# Designing a minibinder against a DUF551 domain-containing protein

The target is a DUF551 domain-containing protein from unclassified Caudoviricetes.

Target sequence: MDKWISTSDRLPEPEKEVLAFCRTRGGVDYSCVAIYIAPGTPREESTINWDCDACRYDDERDECFVVPGWYEMLKNWDEYVCVGIEDDVTHWMELPEVPEEGKNGRG

Starting binder sequence: QHPELRAYLRYVEAFVRQGGPSEAEKKAFARNIIEFLSTRKSISEDLIEDFMDDILTLIAELAPGDVALFNTARYAIAMIRRLRRQ

All structures and binding effects described here are computed, not measured.

## Helix 4 and the target's strands

Does p.Phe70Glu make this binder stickier to the target? No, it is predicted to be less sticky. Phe70, on binder helix 4, rests against target Val28 and Tyr30, whereas the mutant has no reliable placement. A charged carboxylate probably suits this nonpolar patch poorly.

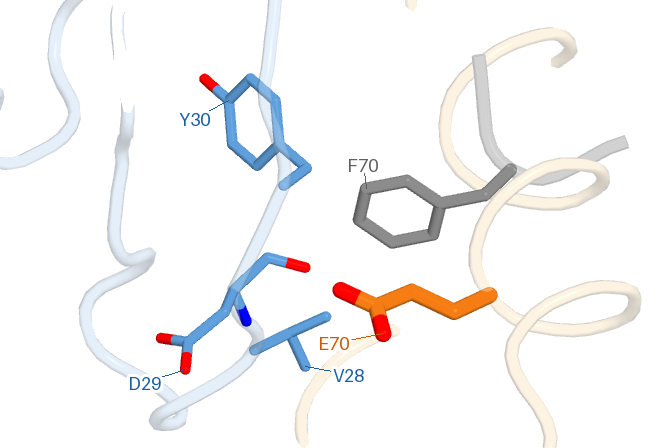
p.Phe70Glu overlaid on the earlier pose near target Val28 and Tyr30, with the old side chain gray, the new one orange and target residues blue. Throughout, dashed lines are the polar contacts of just the one model drawn; the text goes by what most predictions agree on, which may be fewer bonds.

Would ordering p.Phe70His, p.Arg74Glu, p.Met79Leu and p.Arg85Gln together give me a better binder? No, a worse one is predicted, with an uncertain binding position. These helix 4 mutations make position 70 more polar and remove salt bridges from Arg74 to target Glu72 and Arg85 to target Glu86. Met79 only grazes the target to begin with. Their separate costs are unknown.

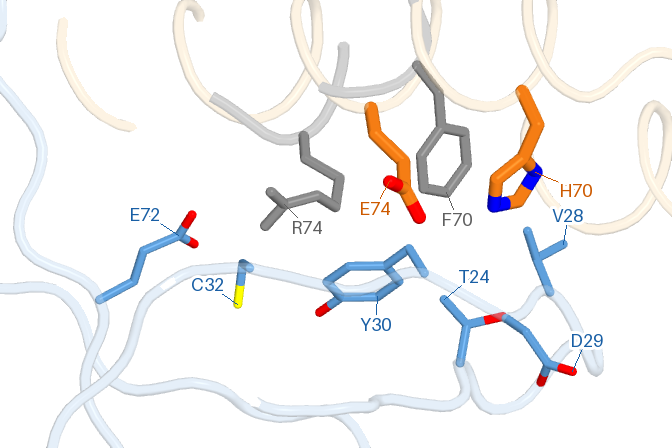
p.Arg74Glu and p.Phe70His overlaid on the earlier pose near target Val28, Tyr30 and Glu72.

Is this binder improved by p.Phe70Leu with p.Arg82Met? It appears so in the prediction, and this mutant becomes the baseline. Leu70 keeps target Val28 but loses Tyr30, while Met82 gives up salt bridges to target Asp51 and Glu79 and packing against Val81. The gain may arise elsewhere: binder Lys27 and Ala30 now meet target Trp77, and binder Asp50 pairs with target Arg25.

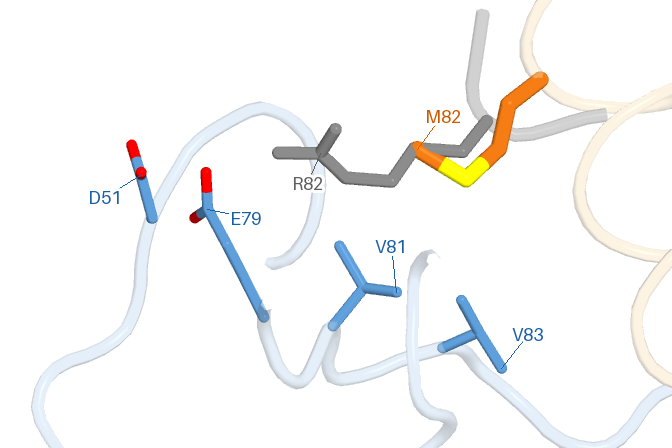
p.Arg82Met near target Asp51, Glu79, Val81 and Val83.

Is this binder worse than the baseline after p.Ala60Glu and p.Arg74Lys? Yes, it is predicted to bind far worse, and cannot be placed with confidence. Glutamate puts bulk and charge where Ala60, on helix 3, fits against target Val28. Lysine keeps the charge of Arg74 but lacks its flat guanidinium group, which may suit target Tyr30 and Glu72. Either mutation could be responsible.

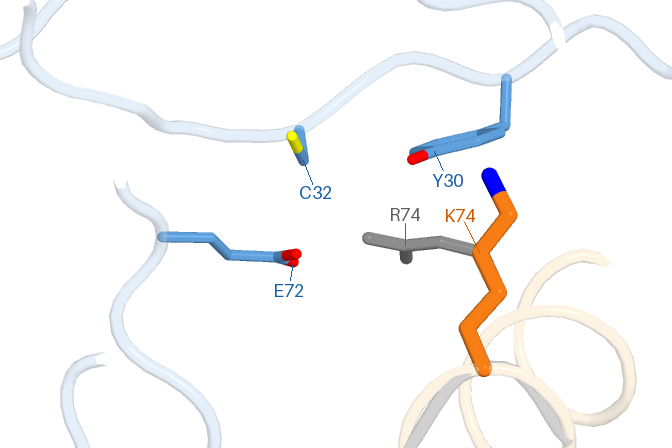
p.Arg74Lys overlaid on the earlier pose near target Tyr30 and Glu72.

## A binder loop and the interface's charged residues

Does p.Gly20Asn hurt binding? No, it is predicted to help, and it joins the baseline. Neither residue at this loop position touches the target consistently. The only new encounter brings binder Glu49 near the similarly charged target Glu86, so the contacts do not explain the gain.

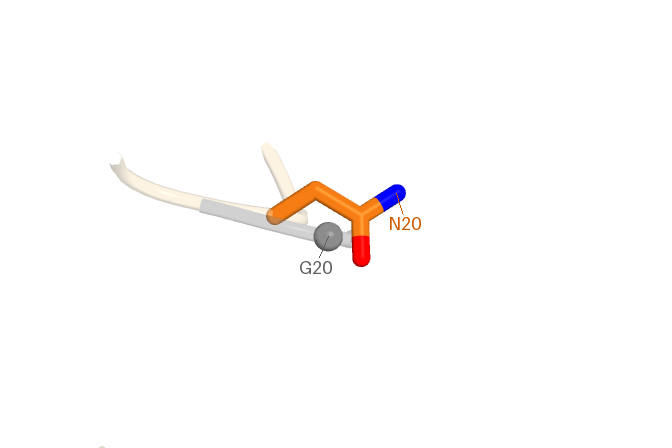
p.Gly20Asn, with no target residue close enough to draw.

Does p.Ala30Ile with p.Asp50Asn sacrifice binding strength? Yes, much of the predicted strength goes. On helix 2, Ala30 sits against target Trp77, which the bulkier isoleucine only brushes. On helix 3, neutral Asn50 cannot keep the salt bridge to target Arg25. Both losses may contribute.

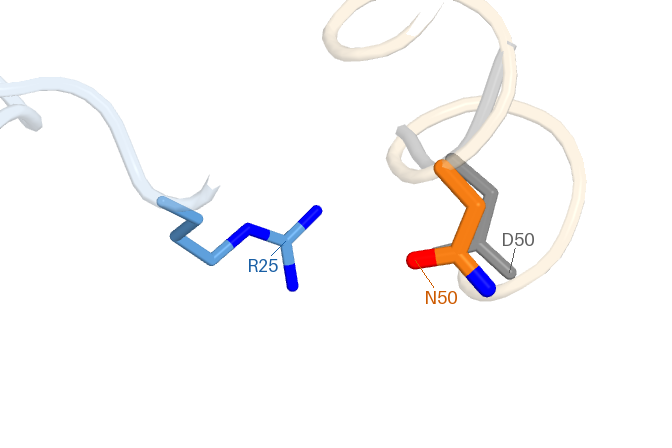
p.Asp50Asn beside target Arg25.

Do p.Glu49Asp, p.Arg81Lys and p.Arg85Ile make this binder stickier? No, the prediction is far less sticky, with no dependable arrangement. Binder Arg81 and Arg85 both form salt bridges with target Glu86. Lysine offers fewer hydrogen bonds and isoleucine no charge, which plausibly weakens that pairing, while position 49 remains acidic.

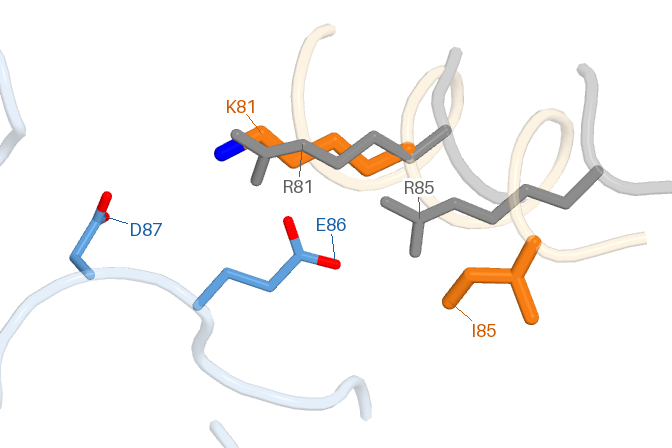
p.Arg81Lys and p.Arg85Ile near target Glu86 and Asp87.

Would ordering p.Glu23Ala, p.Asp50Phe and p.Arg74Glu give me a better binder? No, a far worse one is expected, and its placement is unresolved. Binder Glu23 only skims target Trp77, but the other mutations remove the partners of target Arg25 and Glu72. Binder Glu74 would also face an acid, probably causing repulsion.

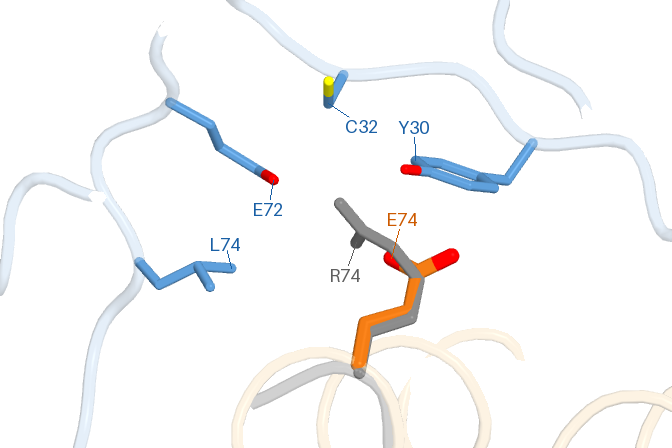
p.Arg74Glu overlaid on the earlier pose near target Tyr30, Glu72 and Leu74.

## Target Trp77, the Arg25 loop and the strands

Is this binder improved by p.Arg31Gln, p.Asp53Ser, p.Leu70Phe and p.Met82Arg? It appears so, with better predicted binding, and all four enter the baseline. Gln31 adds packing against target Trp77, and Phe70 regains target Tyr30. Arg82 forms salt bridges with target Asp51 and Asp53 and a hydrogen bond to the target Cys82 backbone. Binder Ser53 preserves the contact with target Arg25 and the hydrogen bond to the Gly26 backbone. No single mutation can claim the credit.

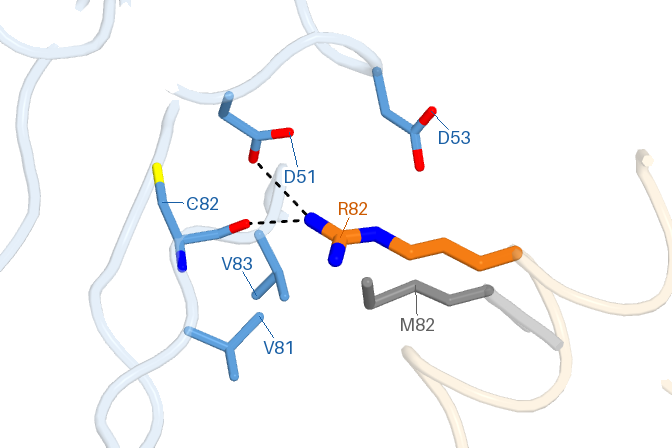
p.Met82Arg near target Asp51, Asp53 and Cys82.

Is this binder worse than the baseline after p.Lys27Val, p.Arg74Ile and p.Arg81Tyr? Yes, its computed binding is far worse, with no trustworthy docking position. Valine shortens the side chain lying against target Trp77. Isoleucine and tyrosine are uncharged, so the salt bridges to target Glu72 and Glu86 cannot survive.

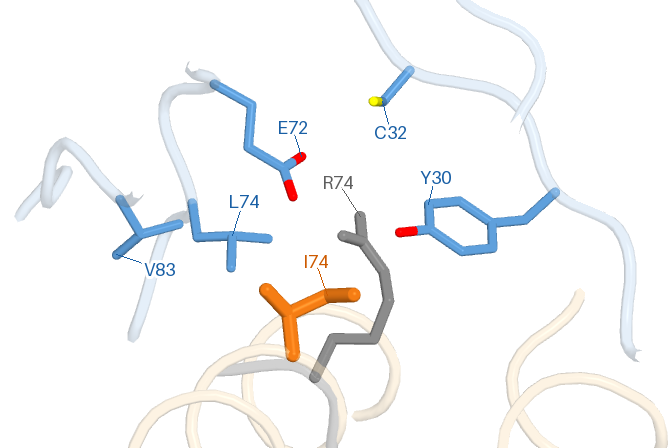
p.Arg74Ile overlaid on the earlier pose near target Tyr30, Glu72 and Leu74.

Do p.Ser53Ala, p.Arg74Val and p.Arg85Tyr hurt binding? Yes, predicted binding suffers badly, and the complex becomes uncertain. Binder Ala53 has no hydroxyl to offer the target Gly26 backbone, and the two arginines' salt bridges go. Valine is probably also too short to span target Tyr30 and Leu74 as Arg74 does.

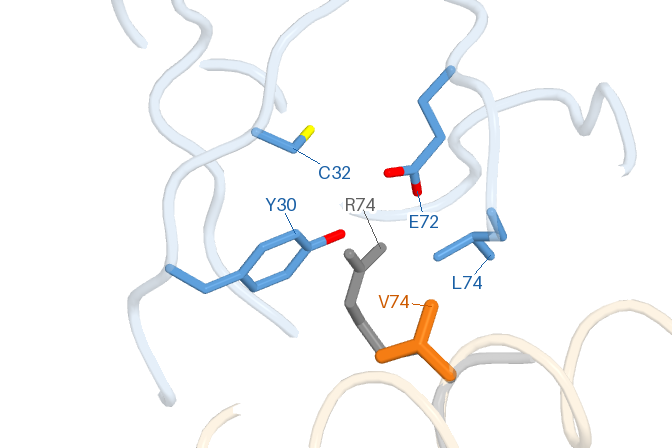
p.Arg74Val overlaid on the earlier pose near target Tyr30, Glu72 and Leu74.

Do p.Gln31Lys, p.Thr57Asn and p.Ile80Thr sacrifice binding strength? No, predicted strength is about the same, and the baseline stays. Lys31 lets go of target Trp77, position 57 still only grazes target Gly26 and Val28, and position 80 makes no lasting contact. The Gln31 contact may therefore be dispensable.

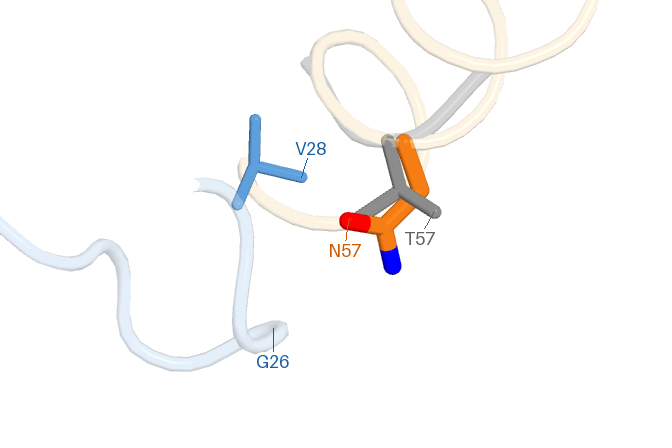
p.Thr57Asn near target Gly26 and Val28.

Do p.Tyr8Phe, p.Lys26Arg and p.Ser53Asp make this binder stickier? Yes, it is modelled as stickier and becomes the baseline. Binder positions 8 and 26 stay clear of the target, and binder Asp53 keeps serine's contacts with target Arg25 and Gly26. A negative charge beside Arg25 might help, but the unchanged contacts leave the cause open.

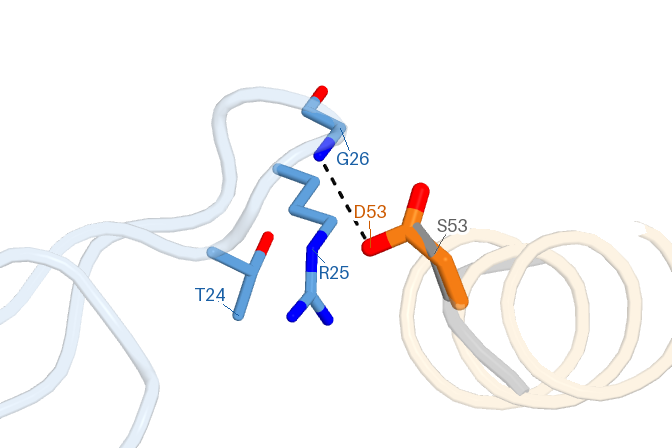
p.Ser53Asp near target Thr24, Arg25 and Gly26.

## Around target Leu74 to Trp77

Would ordering p.Tyr75Ser give me a better binder? No, a far worse one is predicted. Tyr75, on helix 4, hydrogen-bonds to target Asn76 and lies against Asn76, Trp77 and Val81, whereas serine scarcely reaches the target. Binder Arg81 also loses its salt bridge and Arg82 its backbone hydrogen bond, suggesting that the large ring steadies this end of the helix.

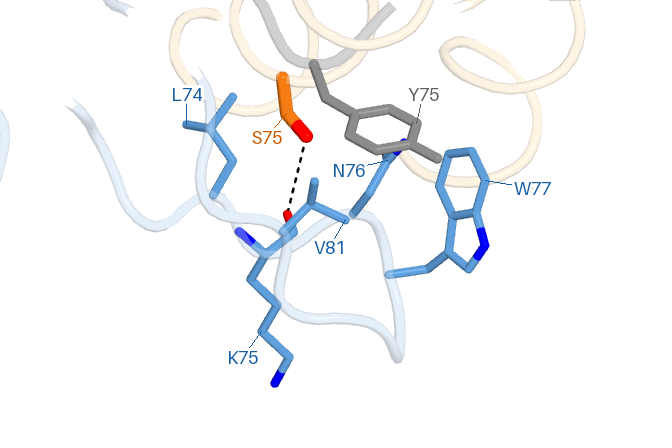
p.Tyr75Ser near target Asn76, Trp77 and Val81.

Is this binder improved by p.Asn71Tyr? It appears not; predicted binding worsens. Where Asn71 just brushes target Leu74, tyrosine presses against it and hydrogen-bonds to the target Lys75 backbone. Binder Glu49 also gains a backbone hydrogen bond with target Arg25. However, Gln31 leaves target Trp77 and Arg82 releases the target Cys82 backbone, so the added bulk may shift the binder unfavorably.

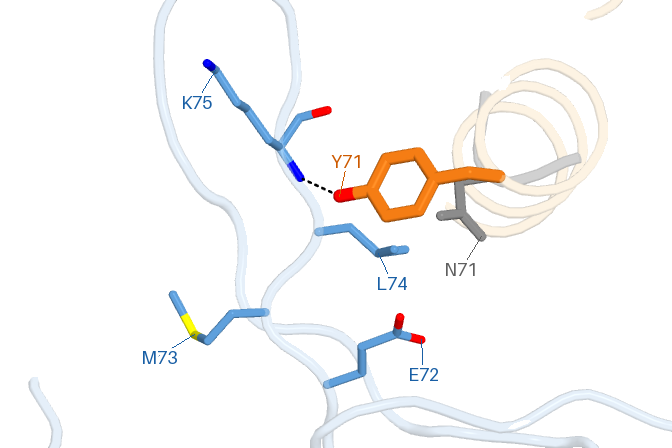
p.Asn71Tyr near target Leu74 and Lys75.

Is this binder worse than the baseline after p.Lys27Ser, p.Asp53Leu and p.Tyr75Gln? Yes, it is expected to bind worse. Binder Leu53 loses the hydrogen bond to target Gly26, and Gln75 trades tyrosine's contacts for target Glu72 and Leu74. Binder positions 27, 30 and 31 all leave target Trp77, and Arg81 loses its salt bridge. New packing by binder Ile34 and Met79 against Trp77 apparently cannot compensate.

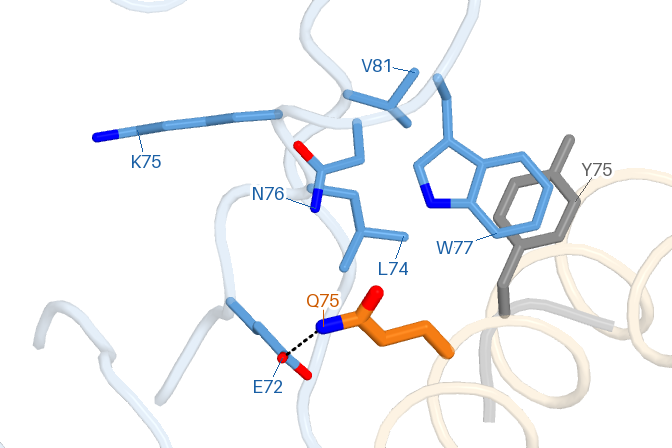
p.Tyr75Gln near target Glu72, Leu74, Asn76 and Trp77.

## Target Trp77 and the charged patches

Does p.Gln31Asn with p.Arg85Tyr hurt binding? Yes, it lowers predicted binding. The shorter Asn31 hardly reaches target Trp77, Tyr85 makes no stable contact, and target Glu86 loses its salt bridges to both binder positions 81 and 85. Since an earlier mutant tolerates losing the Gln31 contact, the bridges are the likelier cause.

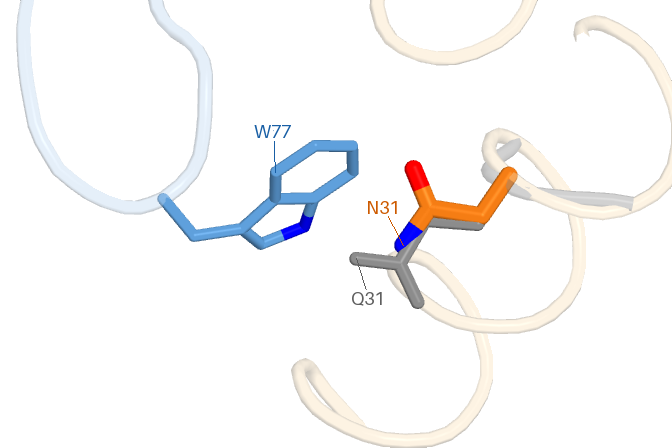
p.Gln31Asn beside target Trp77.

Do p.Glu49Val, p.Asp53Glu and p.Arg82Ala sacrifice binding strength? Yes, predicted strength falls sharply. Position 49 only skims target Arg25 either way. Binder Glu53 keeps its contacts but approaches the negatively charged target Asp87. Ala82 loses the salt bridge to target Asp53 and the hydrogen bond to the Cys82 backbone, and binder Gln31 slips off Trp77. Repulsion and lost contacts may both contribute.

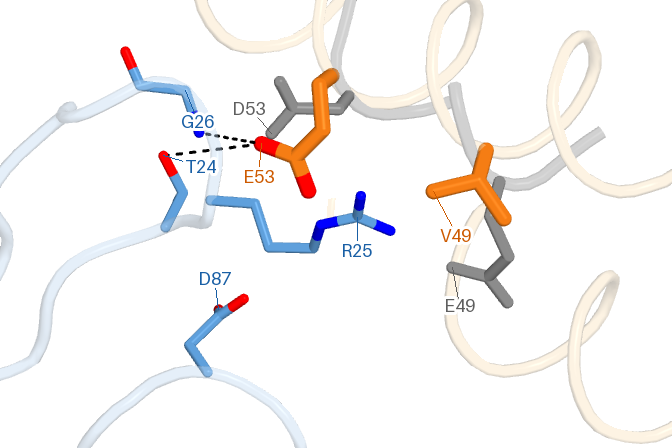
p.Asp53Glu and p.Glu49Val near target Arg25, Gly26 and Asp87.

## What this target wants from a binder

The best design carries p.Tyr8Phe, p.Gly20Asn, p.Lys26Arg and p.Arg31Gln relative to the start. It is predicted to bind far better, with a confidently modelled interface, although only Gln31 among these four residues touches the target consistently.

Final binder sequence: QHPELRAFLRYVEAFVRQGNPSEAERKAFAQNIIEFLSTRKSISEDLIEDFMDDILTLIAELAPGDVALFNTARYAIAMIRRLRRQ

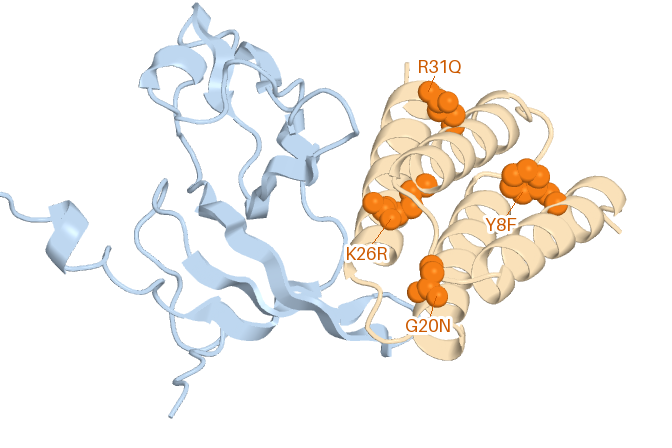
The final complex, with the target pale blue, the binder pale orange and side chains that differ from the start as orange spheres.

The predictions favor an interface carried by binder helix 4. Position 70 suits a hydrophobic side chain against target Val28, with phenylalanine also reaching Tyr30. Position 75 suits tyrosine against target Asn76, Trp77 and Val81, and Ala78 fits against target Val83. Arginines at 74, 81 and 85 pair with target Glu72 and Glu86, though they are only ever replaced alongside other mutations. Arg82 meets target Asp53, but methionine there is tolerated in one improved mutant.

On helix 3, the predictions favor aspartate or serine at 53 beside the target's Arg25 loop, a small Ala60 against target Val28, and probably an acid at 50. On helix 2, Lys27, Ala30 and the less critical Gln31 cover target Trp77.

They disfavor acids facing target Val28 or Glu72, removing the partners of target Glu86, shrinking binder Tyr75, and a bulky ring at binder position 71, even though it adds local contacts.